Substitutions in a minibinder against a glycosyltransferase-like domain

The surface this binder covers is a stretch of loop rich in aromatic and aliphatic side chains, together with nearby helices that mix hydrophobic and positively charged residues. It belongs to the target, a glycosyltransferase subfamily 4-like N-terminal domain-containing protein. The minibinder, 93 residues long, lays two helices across it.

Target sequence: MKKIIIATDMWYPEVNGVVRATEMILPYLEKQGFEVKIIHPGLFLSVPLFLYPEMRISFFTKRKIKKIIEDFKPDFIHIVTEWTVGTAVRSVCLQKNLKFTASYHGNISKYAEFYAGIKSRLLFNFVYDRFRKFHKPAALNMVCSDSLKEELEDHGFSNLTICPMGVDSDLFRRNPNSPQQKNNFKKPVFAYFGRIAKEKSVEEFFECNLPGTKLVIGDGPLRKKFENKYKKGTKFLGYKSGQDLVDWLSVCDVFVFPSRTETFGLVILEAMACGVPVAAHNVMGPKDIITSGVDGILDENLEKAALACLGISRDKCREKALKFSWEKSADYFIDNLVKV

Starting binder sequence: GLEEMLEFIEAFFEYIRRAIELFLEEYEEMKREYEEELQDIIENTGDPEAIQAVIEDFLTNLRDNWEELQDFITELTMIFLEIVKDMWRKILQ

Backbone model:
Amino acid sequence: MKKIIIATDMWYPEVNGVVRATEMILPYLEKQGFEVKIIHPGLFLSVPLFLYPEMRISFFTKRKIKKIIEDFKPDFIHIVTEWTVGTAVRSVCLQKNLKFTASYHGNISKYAEFYAGIKSRLLFNFVYDRFRKFHKPAALNMVCSDSLKEELEDHGFSNLTICPMGVDSDLFRRNPNSPQQKNNFKKPVFAYFGRIAKEKSVEEFFECNLPGTKLVIGDGPLRKKFENKYKKGTKFLGYKSGQDLVDWLSVCDVFVFPSRTETFGLVILEAMACGVPVAAHNVMGPKDIITSGVDGILDENLEKAALACLGISRDKCREKALKFSWEKSADYFIDNLVKV
Amino acid sequence: GLEEMLEFIEAFFEYIRRAIELFLEEYEEMKREYEEELQDIIENTGDPEAIQAVIEDFLTNLRDNWEELQDFITELTMIFLEIVKDMWRKILQ
């Protein structure tokens, strides 16, 4: 029986790609004989991080973390995030001479640009310095794509290995009998699904001049603003999940993905698994998944990309998505663990 | 505008207050844990070297967390000042 501690500064009830990726591999770890213990902010008093509320901040966590490690006696320790819980686990590992692995999930410079509105070379260098120092003592640092690996190598990060994310292709499968067909939307149907937030650049979708119907599936801090501004030309459906989301995707012809801040893009794989081609910019995330002209379209001009997606094979989209399973993601994760 | 900038400044000060309150609340919990450990040693052995080790560990833990708070506030202040400078520049234009 193999024992692993996974430490994170983000956990339930937060809903985001980091939490979801961590959650999705857990059943496969257990199937492979791992006993898993999660060290997360719910074990401590915490507040959200300023301007990045998905992260939690806690102090005086090391005594409890030491006790958890000593009682559980893990064979492996993995650190998902680089804030106060992650730092405390790292500190305990260094003090006890325990090896650990870590993940690097964020496109932090892009987040700072969109949320803070700042293009400061000094601030970006400071942020990269902080994370480079955090990750330096890790035995291996897992990154989700070649694009992210190259960027981090250019900034002096070391011990990088690829651990791609996945998609639940049993759930995300086109439903030809979707009950949402009753809506009889004027075709073609263009959709965005995901969080409705500033860093996702969703306004670029709304401003595309597209025939047929536009759908928005999701919620977020800007939903009310954009619904008021764009309701005449776009149908806002709210948050959807599970089979309900799949049923909506099953009536969509193109998914338009305007974000430039993703490091991978789980929703891209979800759309493609349902046979929906994706129109996106040729940036980190989309370019690590999509082969433009085959299973989606990568273009600076999203309107042009979305229209071109109407000619993309839906079978090729699903074929690509099937290469990305959470079981394979878990296999990569396990293969890159380093014994304490 | 100016009102937006002032609201942002107030939000930052309120956040710093909340972070300091969290720090102090967690400090009090940590202190109680050390006091219980000291009580146990006194009641069982009274070993002066064990007592000294616990006190030294407490002071080390306190110092380390104080430095962490200082670094955290410093990092947030850098970000905050860059945002406020940008807001002010836009107002002057």

Binding has not been measured, and every structure and outcome here is a computed prediction. Each mutant is built on and compared with the current lead, the best design so far, beginning with the starting binder. Residues are the binder's unless marked as the target's.

What does L69→V, a shorter side chain in helix 2, do?

Result: The modelled interaction gets weaker. Valine still meets target F59, as leucine does, but binder L76 loses touch with target F50. The shorter, β-branched residue may alter how the helix sits.

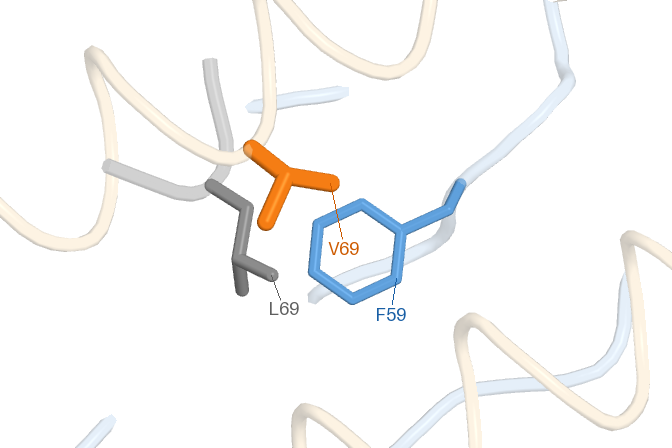
L69→V beside target F59, with the old side chain gray, the new one orange and the target blue. In every panel, a dashed line is a polar contact in that particular model; only those that persist from model to model count as bonds in the text.

How does F23→H + E68→R, with a substitution in each helix, fare?

Result: This pair is expected to hurt badly. In the current lead, F23 rests against target F59 and F60, while E68 only grazes target F59 and T84. The mutant cannot be placed reliably on the target, so there are no new contacts to show which substitution is responsible.

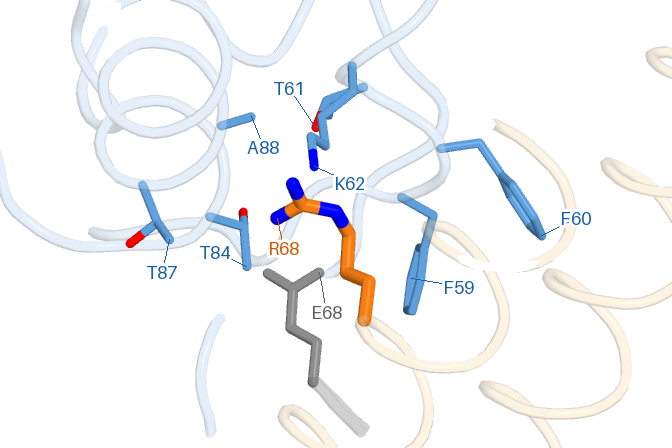
E68→R near target F59, F60, K62, T84 and T87.

What if leucine enters both helices, as F23→L + I83→L?

Result: Predicted binding weakens. L23 keeps phenylalanine's partners, target F59 and F60, while L83 retains target I118 but gives up target A116. Binder Y15 also loses its packing against target P48. Either substitution could carry the cost.

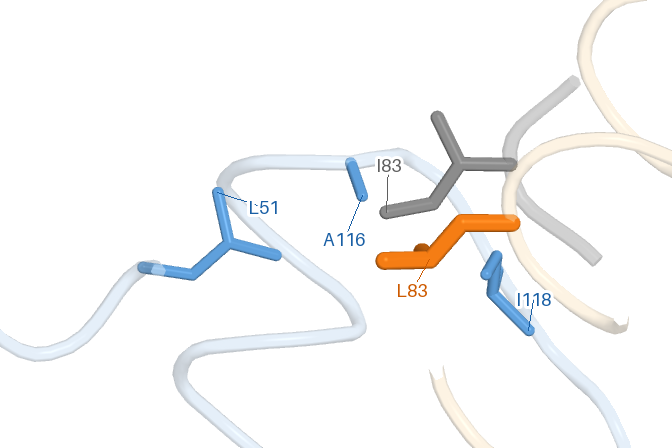
I83→L with target L51, A116 and I118.

Does exchanging methionines for isoleucines, M30→I + M78→I, matter?

Result: The modelled interaction is essentially unchanged, and the starting design remains the current lead. Like the methionines, I30 touches target F60 and I78 target F126. Binder E25, E26 and L62 shed some packing, apparently at little net cost.

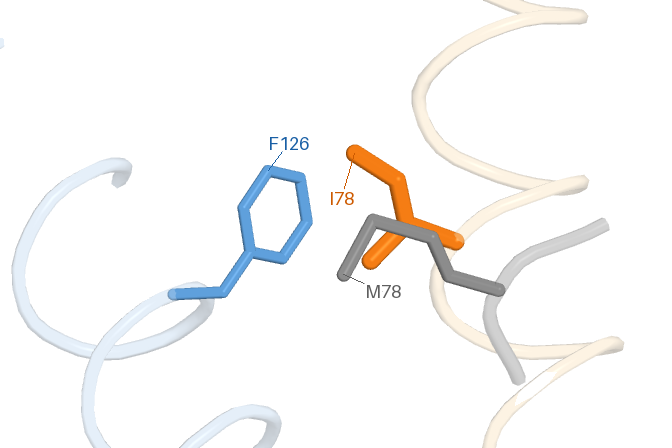
M78→I next to target F126.

What happens when E75→M removes a charge from helix 2?

Result: The modelled interaction gets much stronger, and this mutant becomes the current lead. Glutamate lies against target F126 and forms a salt bridge with target R130. Methionine instead nestles among target W83, I108, F126 and V127, while binder E68 takes over the bridge. A flexible, nonpolar chain probably suits this hydrophobic pocket because it can enter without the cost of stripping water from a charge.

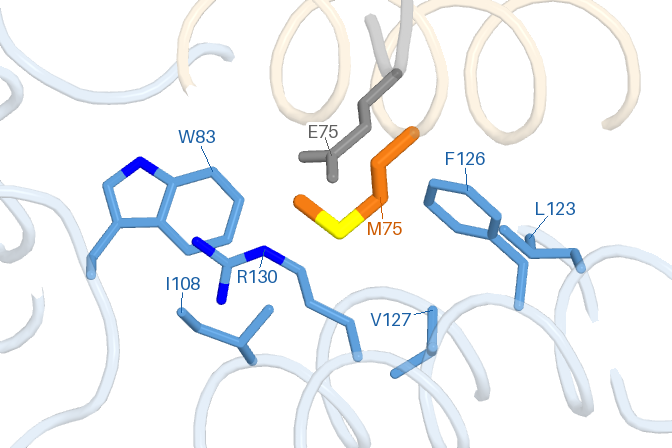
E75→M among target W83, I108, L123, F126, V127 and R130.

And Y34→F, which takes a hydroxyl off a ring in helix 1?

Result: It is expected to hurt a great deal. Tyrosine leans on target R63, whereas phenylalanine finds no lasting contact. The hydroxyl may hold the ring beside the arginine, although the hydrogen bond seen there in the starting design is not evident in the current lead.

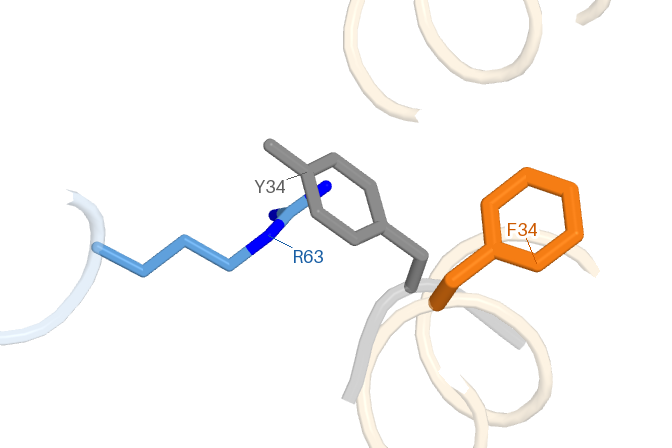
Y34→F and target R63.

Where does N61→D + E68→M, adding one acid and removing another in helix 2, leave the design?

Result: The pair is expected to help and joins the current lead. D61 touches target K62, as asparagine does. M68 gives up the salt bridge to target R130, keeps target T84 and T87, and reaches target F59. Binder D57 also gains a salt bridge with target K66. Added nonpolar contact and better charge pairing are both plausible causes, and this mutant cannot separate them.

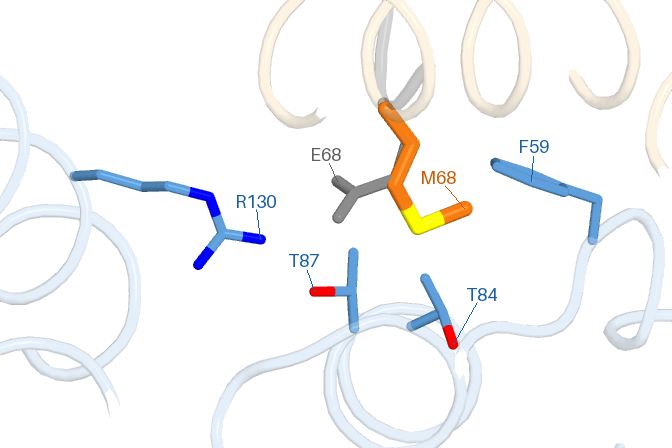
E68→M with target F59, T84, T87 and R130.

What follows from E33→D + L69→M, a shorter acid in helix 1 and a longer nonpolar chain in helix 2?

Result: Predicted binding stays about level, so neither is kept. D33 still touches target R63 but loses the salt bridge, while binder D57 gains one with target K62. M69 maintains contact with target F59, perhaps supplying reach that valine lacks.

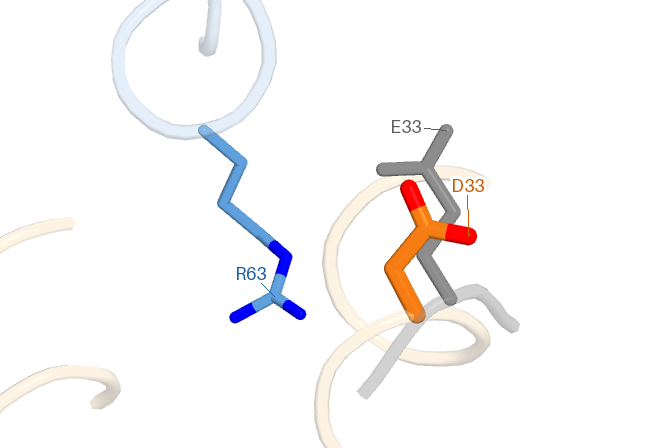
E33→D beside target R63.

How do β-branched replacements for leucine, L22→V + L76→I, compare?

Result: They make little difference to the modelled interaction and are set aside. In helix 1, V22 holds target L45 and V47 but loses target S46. In helix 2, I76 holds target F50 but loses target L49. This loop seems to tolerate slightly sparser packing.

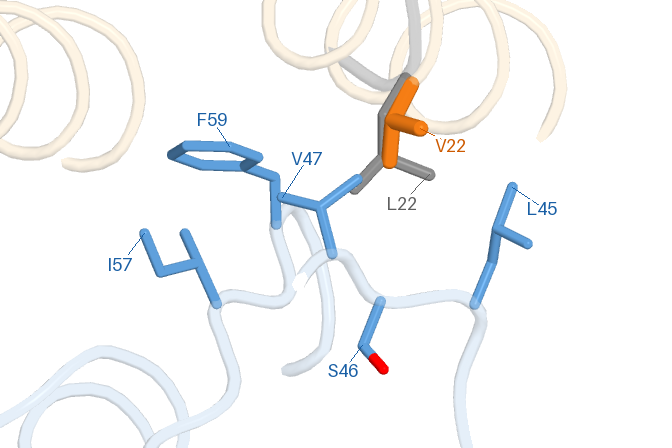
L22→V near target L45, S46, V47, I57 and F59.

What about F23→I + E82→D, which trims a side chain in each helix?

Result: No real change is expected, and the current lead stands. I23 keeps target F59 but lets go of target F60. D82 trades target A116 for target I118 and now hydrogen-bonds to target S120. A ring at binder position 23 appears dispensable here, though the other substitution could be compensating.

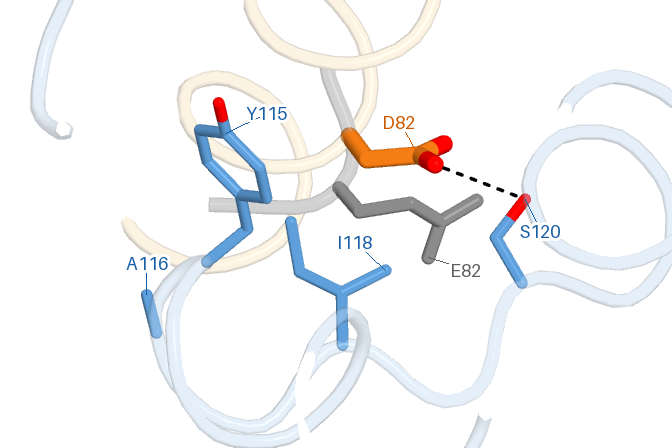
E82→D with target Y115, A116, I118 and S120.

Suppose one side chain grows and another shrinks, as in L22→Y + M78→V: what then?

Result: The modelled interaction gets weaker. Y22 retains target L45 and V47 and loses target S46, just as valine does there. M78 spans target L122, L123 and F126, but V78 reaches only target L123, and binder D71 also parts from target F126. Thinner coverage of that target helix may be the cause, although tyrosine's bulk cannot be excluded.

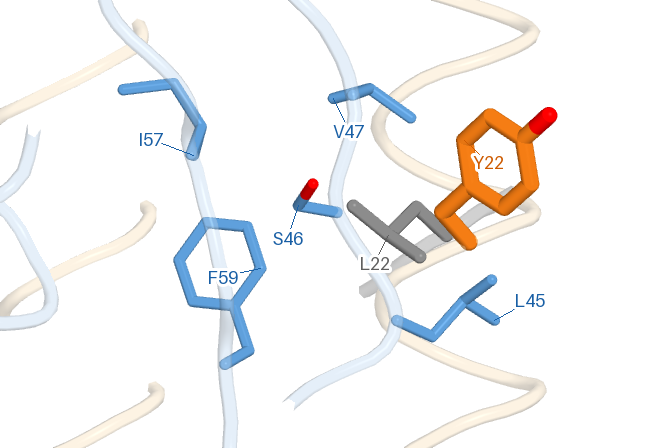
L22→Y alongside target L45, S46, V47, I57 and F59.

What is the effect of D64→E + F72→I, both in helix 2?

Result: Together they strengthen the modelled interaction, and both pass into the current lead. D64 scarcely reaches target K62 and S91, whereas the longer glutamate forms a salt bridge with the lysine and a hydrogen bond with the serine. I72 keeps target I57 and W83 and exchanges target L49 for target F59, while binder M75 gains target Y111. The benefit could come from polar reach, repacking or both.

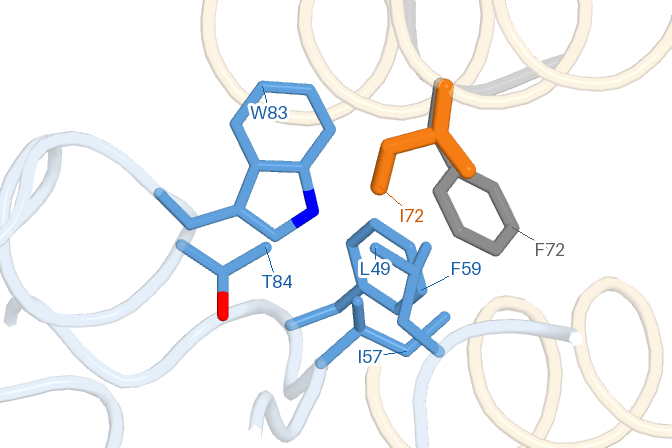
F72→I among target L49, I57, F59, W83 and T84.

How does the binder respond to E29→P + M75→F, a proline in helix 1 and an aromatic ring in helix 2?

Result: The pair is expected neither to help nor to hurt, and is not carried forward. Position 29 stays clear of lasting target contact with either residue. F75 keeps methionine's partners and adds target I108, A112 and L123. The contacts alone do not explain the tie, though proline's tendency to disturb helices might offset better filling.

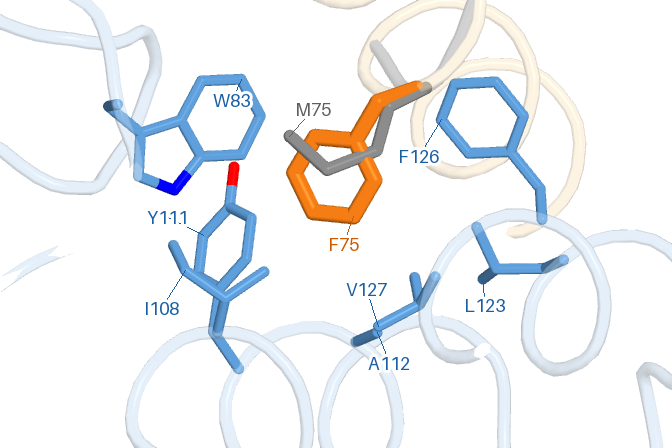
M75→F amid target W83, I108, Y111, A112, L123, F126 and V127.

Does E82→I, from acidic to nonpolar late in helix 2, change anything?

Result: The modelled interaction holds about steady, so glutamate stays. Either residue touches target A116. Elsewhere, binder M78 gains target F126 and binder M75 loses target Y111. Position 82 seems fairly indifferent to charge.

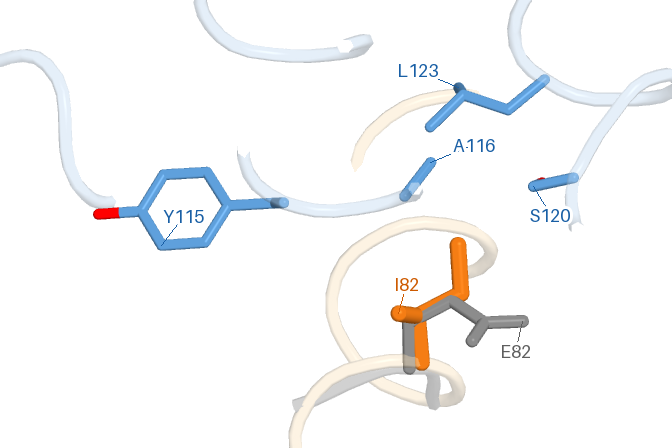
E82→I near target Y115, A116, S120 and L123.

The best design overall carries N61→D + D64→E + E68→M + F72→I + E75→M. Its modelled interaction is far stronger than the starting binder's, and its interface is predicted with confidence.

Final binder sequence: GLEEMLEFIEAFFEYIRRAIELFLEEYEEMKREYEEELQDIIENTGDPEAIQAVIEDFLTDLRENWEMLQDIITMLTMIFLEIVKDMWRKILQ

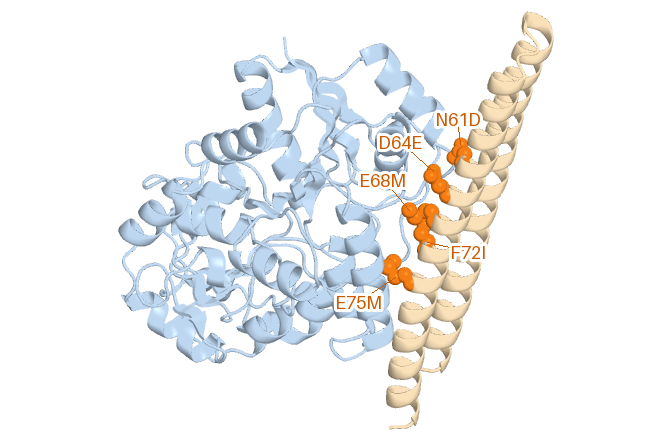
The whole final complex, with the target pale blue, the binder pale orange and side chains that differ from the start as orange spheres.

What, then, does this target want from a binder? The predictions favor a hydrophobic face along helix 2, above all a sizeable nonpolar side chain at position 75, facing target W83, F126 and V127. Methionine there gives the only gain traced to a single substitution. M68 and I72 extend that face over target F59, though each arrives as part of a pair. In helix 1, F8, F12 and Y15 cover target F50, and Y15 hydrogen-bonds to the loop's backbone, but these positions are untested.

Around this core, the predictions favor acids that reach the target's basic residues: E64 to target K62, D57 to target K66, D71 to target R130, and E37 to target R63, where binder position 33 appears to accept either acid. They strongly favor tyrosine over phenylalanine at position 34.

The clearest things to avoid are glutamate at 75, loss of the Y34 hydroxyl and valine at 69. The combinations F23→H + E68→R, F23→L + I83→L and L22→Y + M78→V are also expected to hurt. Location matters as much as chemistry: replacing an acid with a nonpolar residue is predicted to help greatly at position 75 and to do little at position 82.